Antibody mutations at an arginine-rich site on a fucolectin-like protein

One arginine on a strand of the target, a fucolectin-like protein from Elasmobranchii (sharks and rays), lay where loops from both chains of the starting antibody met. More arginines surrounded it, next to a patch of histidines and phenylalanines.

The target sequence, possibly one domain of the protein, was: MMKLAHVLVFAFLWGVFHLGNSHENLVAGVRATQSTTGRHFANANNAIDGNHDSLFHHSSCSLTFRQCNPWWRVDLERHFRIFVVRITNVRSQRNFLNGAEIRIGDSLENNGNNNTLCAKIVNIPSGATRDFFCANPRGVHGRFLNIILPICRNRLIICEVEAYGFHDPH

The starting antibody Fv was: VH: QVQLVQSGAEVKKPGASVKVSCKAFGYTFTTYVMHWVRQAPGQGLEWVGWIDPYNGKTNYAQKFQGRVTMTRDTSISTAYMELSRLRSDDTAVYYCARPLSVDDGFGIWGQGTMVTVSS VL: DIQMTQSPSSVSASVGDRVTIACRASESVYYDLNWYQQRPGKAPQLLIYAADNLLSGVPSRFSGSGSGTDFTLTINSLQPEDFATYYCQQEGEYSDTFGGGTKLEIK

This is the structural model for those sequences.
């Protein structure tokens, strides 16, 4: 069970993040893909464009078709040790993110969906933003960050993804 | 109670323009795109286009490109569809419709506006 | 551009009959297909979204099935109020497209 030190590191990271540009979002300037694109204005890159607007019809979110195992992936272009992933959910009465898995690693086997589990998304309220800390306290190494919803007959909708961590070339 | 209320029937001559309004009640107008769908007498449904009331972006079916203009006035929660250079085959009931949610389907429809184009 | 082909264009049937209406998309839309009912002189009403999800208040005698390119609307045990025109629809990558409609008439 995490101790007071974990809480203080968490609070410190939040504090540094709120003090301006001292932390860089690892997805800035990179490209994303997704399993399908269910609307022409809802491509995968909408989730990393820095626009946290959670109203889907403002063209600010990614969206897949309703399918089995919909997924979204960003190529970070370099290797990082990722500590926290921040996700903005769509404003909706239905849920499109609960049960999704955040996976991080170097493999594109199964589109990157077999990489190491960082966290499961268990509850992001409608239109809200939440931080997900990787379960491994040392973070998770990878170049690819995937979000996969391992169920059928739903769609994956993501309004923003941010990732924070450190360059990790080895 | 979410509701869309449209303007009344119009009779126009060929070559004129018509502007149909659709007023939204019971929800935040800028939250959902507004679609327009028409139906000629005895015919099927034909999608005309949509407008995003938040930013004014539009997407028109190719058939209507250059003749249709969709606008909105957010201060009165009203969307507009204007069709120019009317022809007799533009005679139809024109509907506004809103998606039910992000999960699709047009769950909310206006009552329709009959536009008759006759010489 | 995704083309929606609906068949048959009309059906004559009696109260109590089972009716099946088909819709075919020119390319896969996965599960993203909606069904509407339109009674004469009324606006269309959504019945089914995402292939087989009945809207609240729609009678259980209506059902949808299919995925990909081939979809079916089934009405088990027709009632007098079911005589109407039925449309399939996909919300597509570039435009929304309706099928041509199926008129269900009393025999």
């Amino acid at each position: 069970m995490m101790k007071l030190a974990h809480v203080l590191v968490f609070a410190f990271l939040w504090g540094v993040f709120h003090l301006g540009n001292s932390h860089e979002n690892l997805v800035a300037g990179v490209r994303a893909t997704q399993s399908t694109t269910g609307r022409h204005f809802a491509n995968a890159n909408n989730a990393i464009d820095g626009n946290h607007d959670s109203l889907f019809h403002h063209s600010s979110c990614s969206l897949t078709f309703r399918q089995c195992n919909p997924w979204w992936r960003v190529d970070l272009e370099r290797h990082f040790r990722i500590f926290v992933v921040r996700i903005t959910n769509v404003r909706s009465q239905r849920n499109f993110l609960n049960g999704a898995e955040i996976r991080i690693g170097d493999s594109l086997e199964n589109n990157g969906n077999n990489n190491t589990l960082c966290a499961k998304i268990v509850n992001i309220p409608s239109g809200a933003t939440r931080d997900f800390f990787c379960a491994n306290p040392r973070g998770v190494h990878g170049r690819f960050l995937n979000i996969i919803l391992p169920i059928c007959r739903n769609r994956l909708i993501i309004c923003e993804v941010e990732a924070y961590g450190f360059h990790d070339p080895h | 109670q979410v509701q869309l209320v449209q303007s009344g029937a119009e009779v126009k001559k060929p070559g004129a323009s018509v502007k149909v309004s659709c007023k939204a009640f019971g929800y935040t107008f800028t939250t959902y795109v507004m679609h327009w769908v028409r139906q000629a007498p005895g015919q099927g449904l034909e999608w005309v286009g949509w407008i995003d009331p938040y930013n004014g972006k539009t997407n028109y079916a190719q058939k209507f490109q250059g003749r249709v203009t969709m606008t909105r006035d957010t201060s009165i929660s009203t969307a507009y569809m204007e069709l120019s250079r009317l022809r007799s085959d533009d005679t139809a009931v024109y509907y506004c419709a809103r998606p039910l949610s992000v999960d699709d389907g047009f769950g909310i429809w206006g009552q329709g506006t009959m536009v008759t184009v006759s010489s | 551009d995704i083309q929606m082909t609906q068949s048959p264009s009309s059906v004559s049937a009696s109260v109590g009959d089972r009716v099946t209406i088909a819709c075919r998309a020119s390319e896969s839309v996965y599960y993203d297909l909606n069904w509407y009912q339109q009674r004469p002189g009324k606006a269309p009403q959504l019945l089914i979204y995402a292939a087989d999800n009945l809207l609240s208040g729609v009678p259980s005698r209506f059902s949808g099935s299919g995925s990909g390119t081939d979809f079916t609307l089934t009405i088990n045990s027709l009632q007098p109020e079911d005589f109407a025109t039925y449309y399939c629809q996909q919300e597509g990558e570039y435009s929304d497209t309706f099928g041509g409609g199926t008129k269900l008439e009393i025999k």

That central arginine was R66. Antibody residues are marked HC (heavy chain) or LC (light chain), and residues without a prefix belong to the target. Numbering runs sequentially along each chain. All structures and binding effects here came from computation, with no experimental measurement. Each step made one mutation in the template, meaning the best design up to that point.

Step 1 made HC T31D in CDR-H1, where the threonine only grazed L55 and H57. The variant came out ahead in the prediction and became the template. The aspartate rested against L55 and formed a salt bridge with R91, while HC D103 gained a backbone hydrogen bond to R66. Giving R91 an oppositely charged partner probably accounted for the gain.

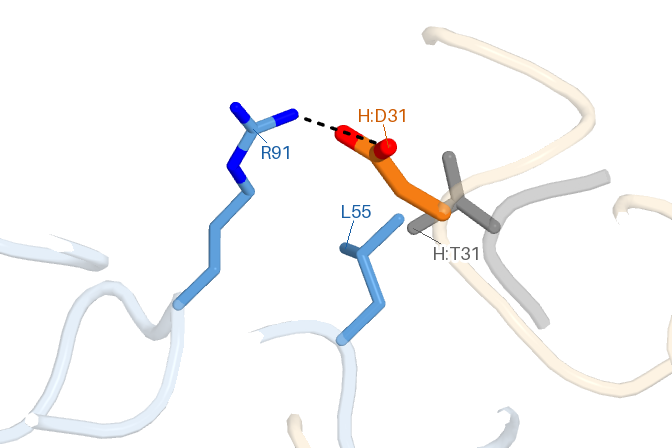
HC T31D is shown with the old side chain in gray, the new one in orange, and target residues L55 and R91 in blue. In every panel, a dashed line is a polar contact in that particular model; only those that persist from model to model count as bonds in the text.

Step 2, LC E91D, shortened a CDR-L3 glutamate that formed salt bridges with R39, R66 and R155. It scored below the template, though with some doubt, and was not kept. The aspartate held on to R39 alone, and HC D104 lost its salt bridge to R66. The shorter side chain may have lacked the reach to span the arginines.

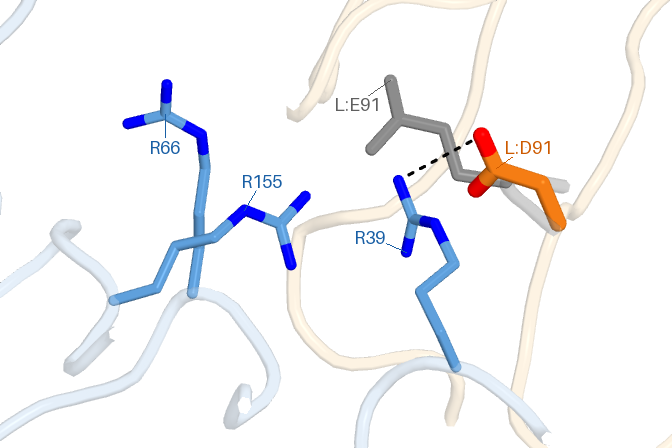
LC E91D is shown with target residues R39, R66 and R155.

In step 3, LC Y30I replaced a CDR-L1 tyrosine that lay against T36 and F65. This variant fell far behind in the prediction. It could not be placed reliably on the target, so there were no new contacts to interpret. A branched aliphatic side chain was plausibly a poor substitute for a flat ring beside F65.

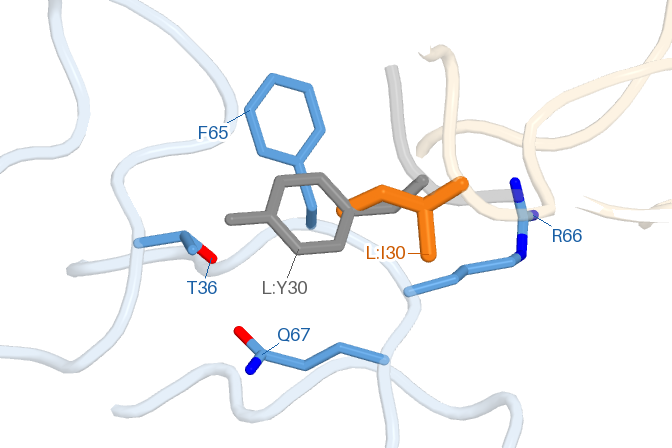
LC Y30I is shown with target residues T36, F65, R66 and Q67.

Step 4 tried LC A50S in CDR-L2, where the alanine sat against R66 and made a backbone hydrogen bond to R153. It scored level with the template, which stayed unchanged. The serine still touched R66 and added a backbone hydrogen bond to it. LC D52 gained a salt bridge to R66 as HC D104 and LC D32 lost theirs, so gains and losses may have cancelled.

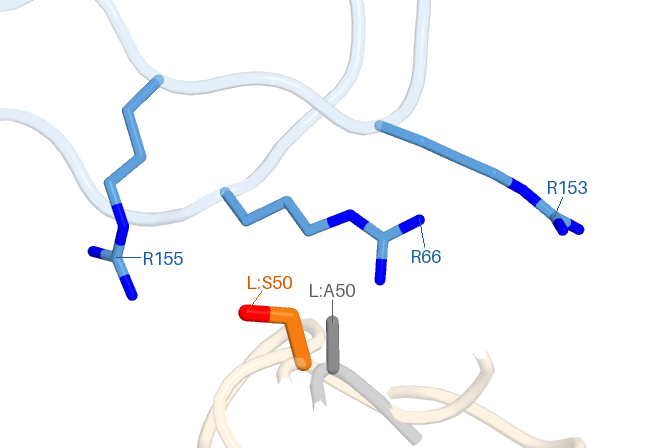
LC A50S is shown with target residues R66, R153 and R155.

Step 5, LC Y31S, removed a CDR-L1 ring that rested on R66 and R153. The variant scored below the template. Serine made only glancing contact with R66. Aromatic rings can lie along an arginine's flat, charged end, and losing that kind of contact was the likely cost.

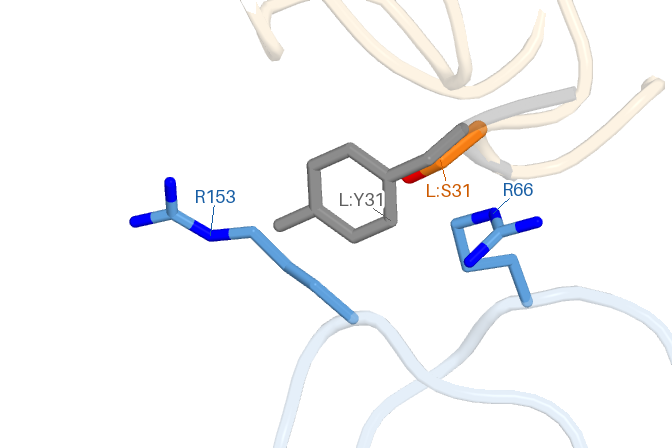
LC Y31S is shown with target residues R66 and R153.

Step 6 made LC Y31E, exchanging the same tyrosine on R66 and R153 for an acid. It came out far behind in the prediction, and no dependable model of the complex emerged. Although glutamate can pair with arginine, its charge apparently could not replace the ring.

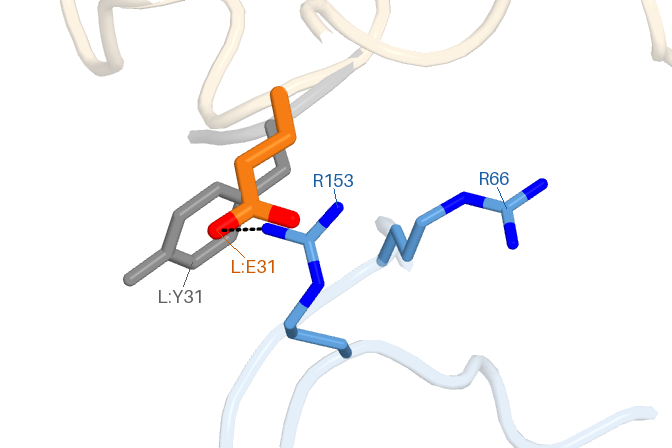
LC Y31E is shown with target residues R66 and R153.

Step 7, LC Y31D, put a shorter acid where the tyrosine met R66 and R153. This scored below the template, so the tyrosine stayed. The aspartate hardly reached either arginine, and HC W50 lost contact with F41. All the replacements here were consistent with a need for the ring's broad surface, though the contacts did not explain why glutamate fared worst.

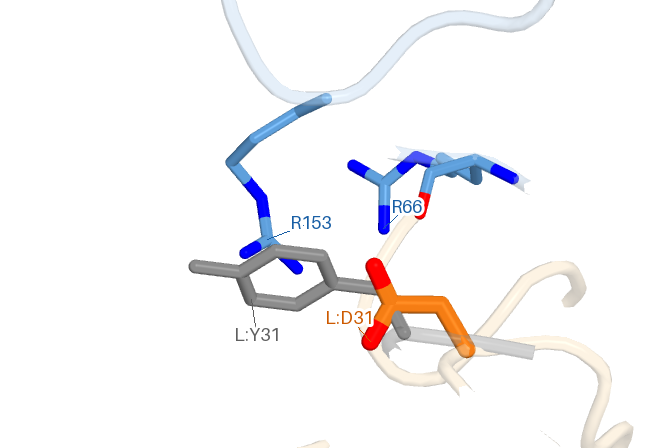
LC Y31D is shown with target residues R66 and R153.

In step 8, LC E93S changed a CDR-L3 glutamate that lightly brushed T37, G38, R39, H40 and F65. The prediction was essentially unchanged, and the glutamate was retained. The serine formed hydrogen bonds with H40, including a backbone-to-backbone one. Such bonding needs no particular side chain, which may explain the tolerance.

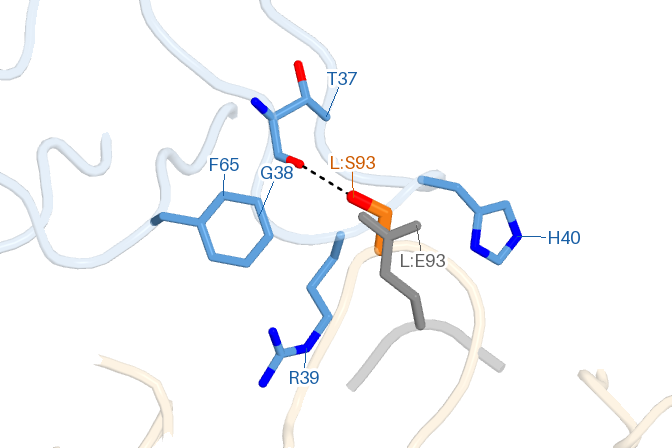
LC E93S is shown with target residues T37, G38, R39, H40 and F65.

Step 9 made HC Y54K in CDR-H2, where the tyrosine leaned on H58. The variant scored about even with the template and was not adopted. Lysine leaned on H58 too, suggesting that this contact did not require a ring.

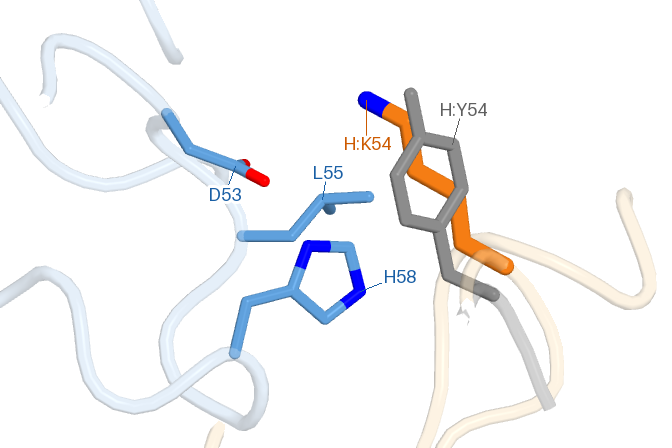
HC Y54K is shown with target residues D53, L55 and H58.

Step 10, LC Y30E, put an acid in place of the tyrosine against T36 and F65. It scored far below the template, and its position on the target could not be modelled with confidence. With both a hydrophobic and a charged replacement faring so poorly, the tyrosine's shape seemed to be what mattered.

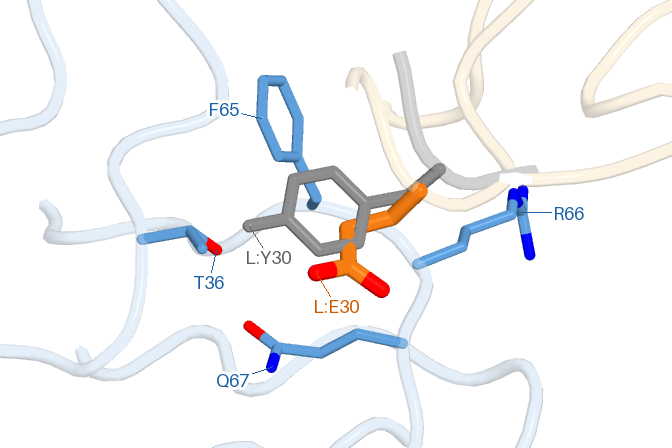
LC Y30E is shown with target residues T36, F65, R66 and Q67.

In step 11, LC A50Y enlarged the alanine beside R66 and R153. The prediction put it far behind the template and gave no trustworthy arrangement of the complex. Since serine had been tolerated, the simplest inference was that tyrosine was too bulky for the space.

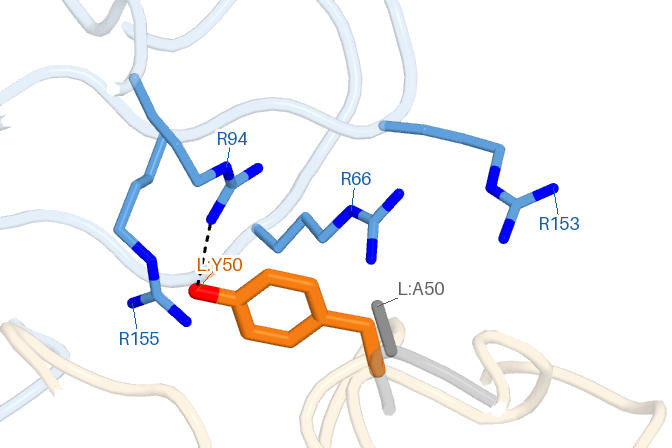
LC A50Y is shown with target residues R66, R94, R153 and R155.

Step 12 made HC S101D in CDR-H3, where the serine had only marginal contact with R94. It scored above the template and was carried forward alongside HC T31D. The aspartate fitted against S92 and hydrogen-bonded to it and to the backbone of Q93. Elsewhere, LC E93 gained contacts with G38 and H40, and LC D96 replaced LC E91 as a salt-bridge partner of R39. A carboxylate is a good hydrogen-bond acceptor, and that probably helped here, since the new residue formed no salt bridge of its own.

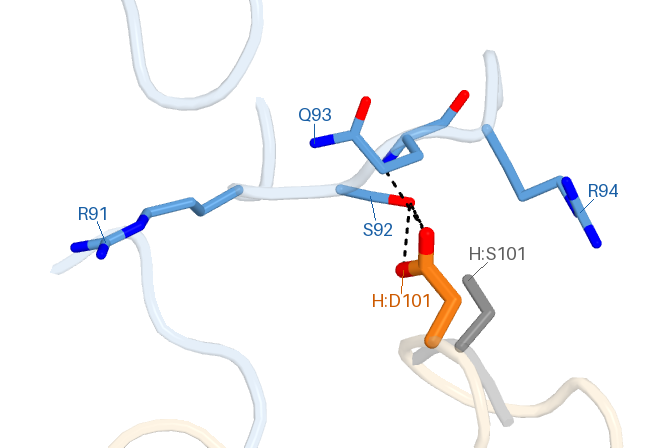
HC S101D is shown with target residues R91, S92, Q93 and R94.

Step 13, HC D31A, trimmed the aspartate that touched L55 and paired with R91. It came out behind the new template in the prediction, so the aspartate remained. Alanine kept the L55 contact but lost the salt bridge, while HC D52 slipped off H57 and LC E93 off G38. Aspartate had now outscored both threonine and alanine, supporting the idea that its charge was useful.

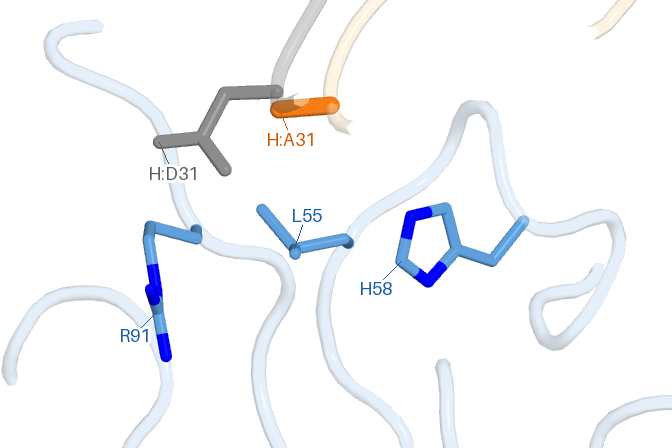
HC D31A is shown with target residues L55, H58 and R91.

Step 14 tried LC D32Y in CDR-L1. The aspartate lay against F65 and R66, hydrogen-bonded to the R66 backbone, and formed salt bridges with R66 and R155. The variant scored far below the template. Tyrosine touched F65 and R155 but made none of those polar interactions, and neighboring LC Y31 lost its backbone hydrogen bond with R66. New HC contacts with H57 apparently could not make up for removing an acid from between the arginines.

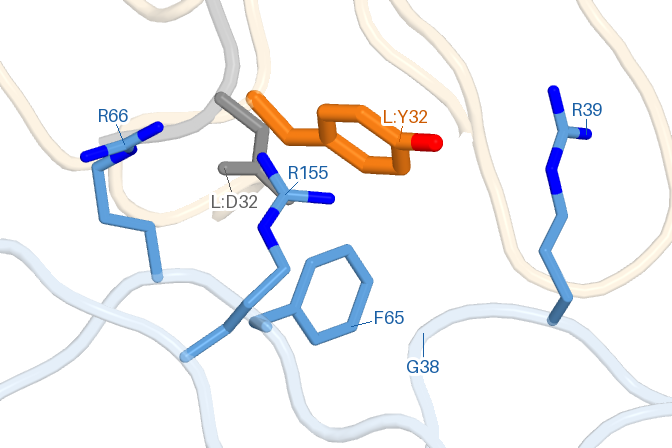
LC D32Y is shown with target residues G38, R39, F65, R66 and R155.

In step 15, HC D52L replaced a CDR-H2 aspartate that rested on H57. It came out far ahead in the prediction and became the template. Leucine contacted both F41 and H57. Around it, HC W50 and HC N59 settled against H40, and HC N55 hydrogen-bonded to S59. A nonpolar side chain probably suited this patch of rings better than a carboxylate, which is costly to shield from water. The gain came even though LC E91 lost its salt bridges to R66 and R155, suggesting that they were dispensable in this setting.

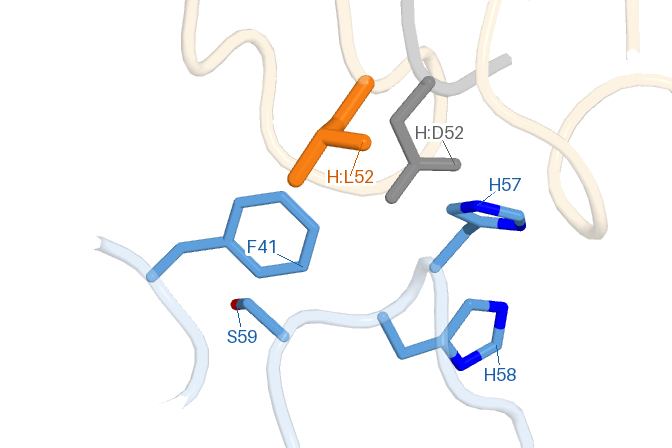
HC D52L is shown with target residues F41, H57, H58 and S59.

Step 16, HC Y54Q, changed the tyrosine on H58, now with the leucine nearby. It scored on a par with the template and was not kept. Glutamine preserved the H58 contact, as lysine had, which was probably all this position needed to supply.

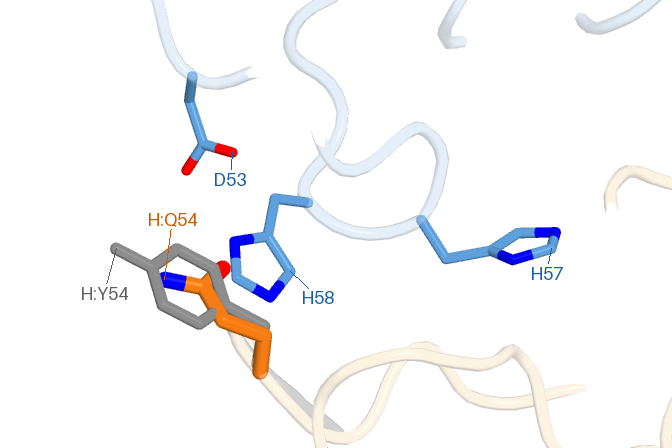
HC Y54Q is shown with target residues D53, H57 and H58.

Step 17 made HC Y54N, substituting a shorter amide for the same tyrosine against H58. The prediction hardly moved, and the template stood. Asparagine still reached H58, and HC V33 gained a backbone hydrogen bond to H57 without evident benefit. The position seemed to accept quite different sizes and chemistries.

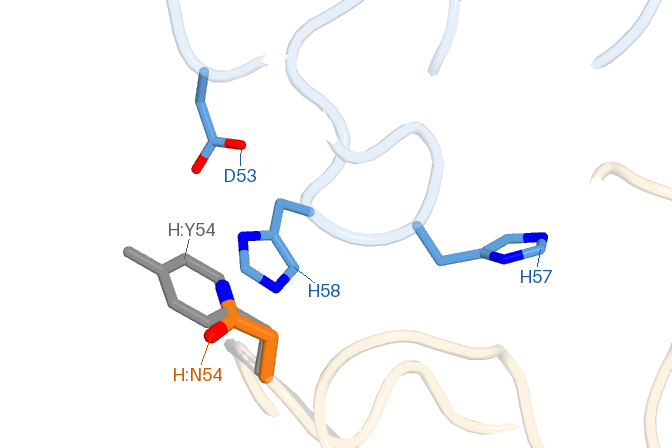
HC Y54N is shown with target residues D53, H57 and H58.

The best design overall carried HC T31D/D52L/S101D with an unchanged LC. It scored far above the starting antibody, and its interface was predicted with confidence.

Its sequence was: VH: QVQLVQSGAEVKKPGASVKVSCKAFGYTFTDYVMHWVRQAPGQGLEWVGWILPYNGKTNYAQKFQGRVTMTRDTSISTAYMELSRLRSDDTAVYYCARPLDVDDGFGIWGQGTMVTVSS VL: DIQMTQSPSSVSASVGDRVTIACRASESVYYDLNWYQQRPGKAPQLLIYAADNLLSGVPSRFSGSGSGTDFTLTINSLQPEDFATYYCQQEGEYSDTFGGGTKLEIK

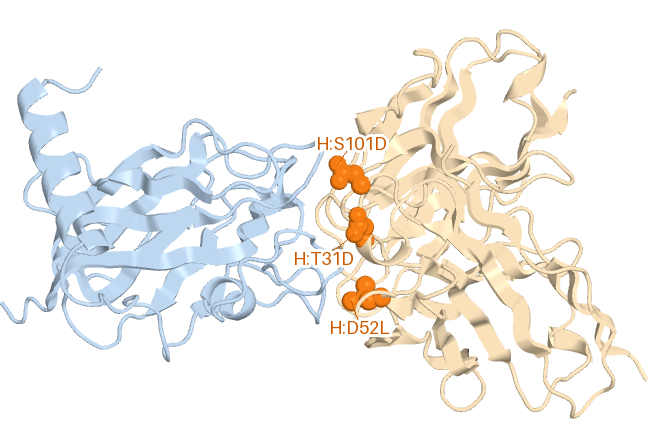
The whole final complex is shown with the target in pale blue, the antibody in pale orange, and the side chains of HC T31D/D52L/S101D as orange spheres.

Against this target, the predictions favored acids in specific places. Aspartate suited LC position 32, between R66 and R155, and HC position 101, where it hydrogen-bonded to S92 and Q93. It also suited HC position 31, although the R91 salt bridge seen earlier did not appear in the final model. That model also paired HC D103 and LC D96 with R39, HC D104 with R66 and R94, and LC D52 with R153, but those residues were never varied.

The predictions also favored close packing: tyrosine at LC position 30 against T36 and F65, tyrosine at LC position 31 against R66 and R153, a small residue at LC position 50, and a nonpolar leucine at HC position 52 against F41 and H57. HC position 54 and LC position 93 tolerated the replacements tried. The changes to avoid were removing either of those LC tyrosines, putting a bulky ring at LC position 32 or 50, and probably shortening LC E91. Even on so positive a surface, negative charge was predicted to help only where it had a suitable partner and did not take the place of a well-fitted ring or nonpolar side chain.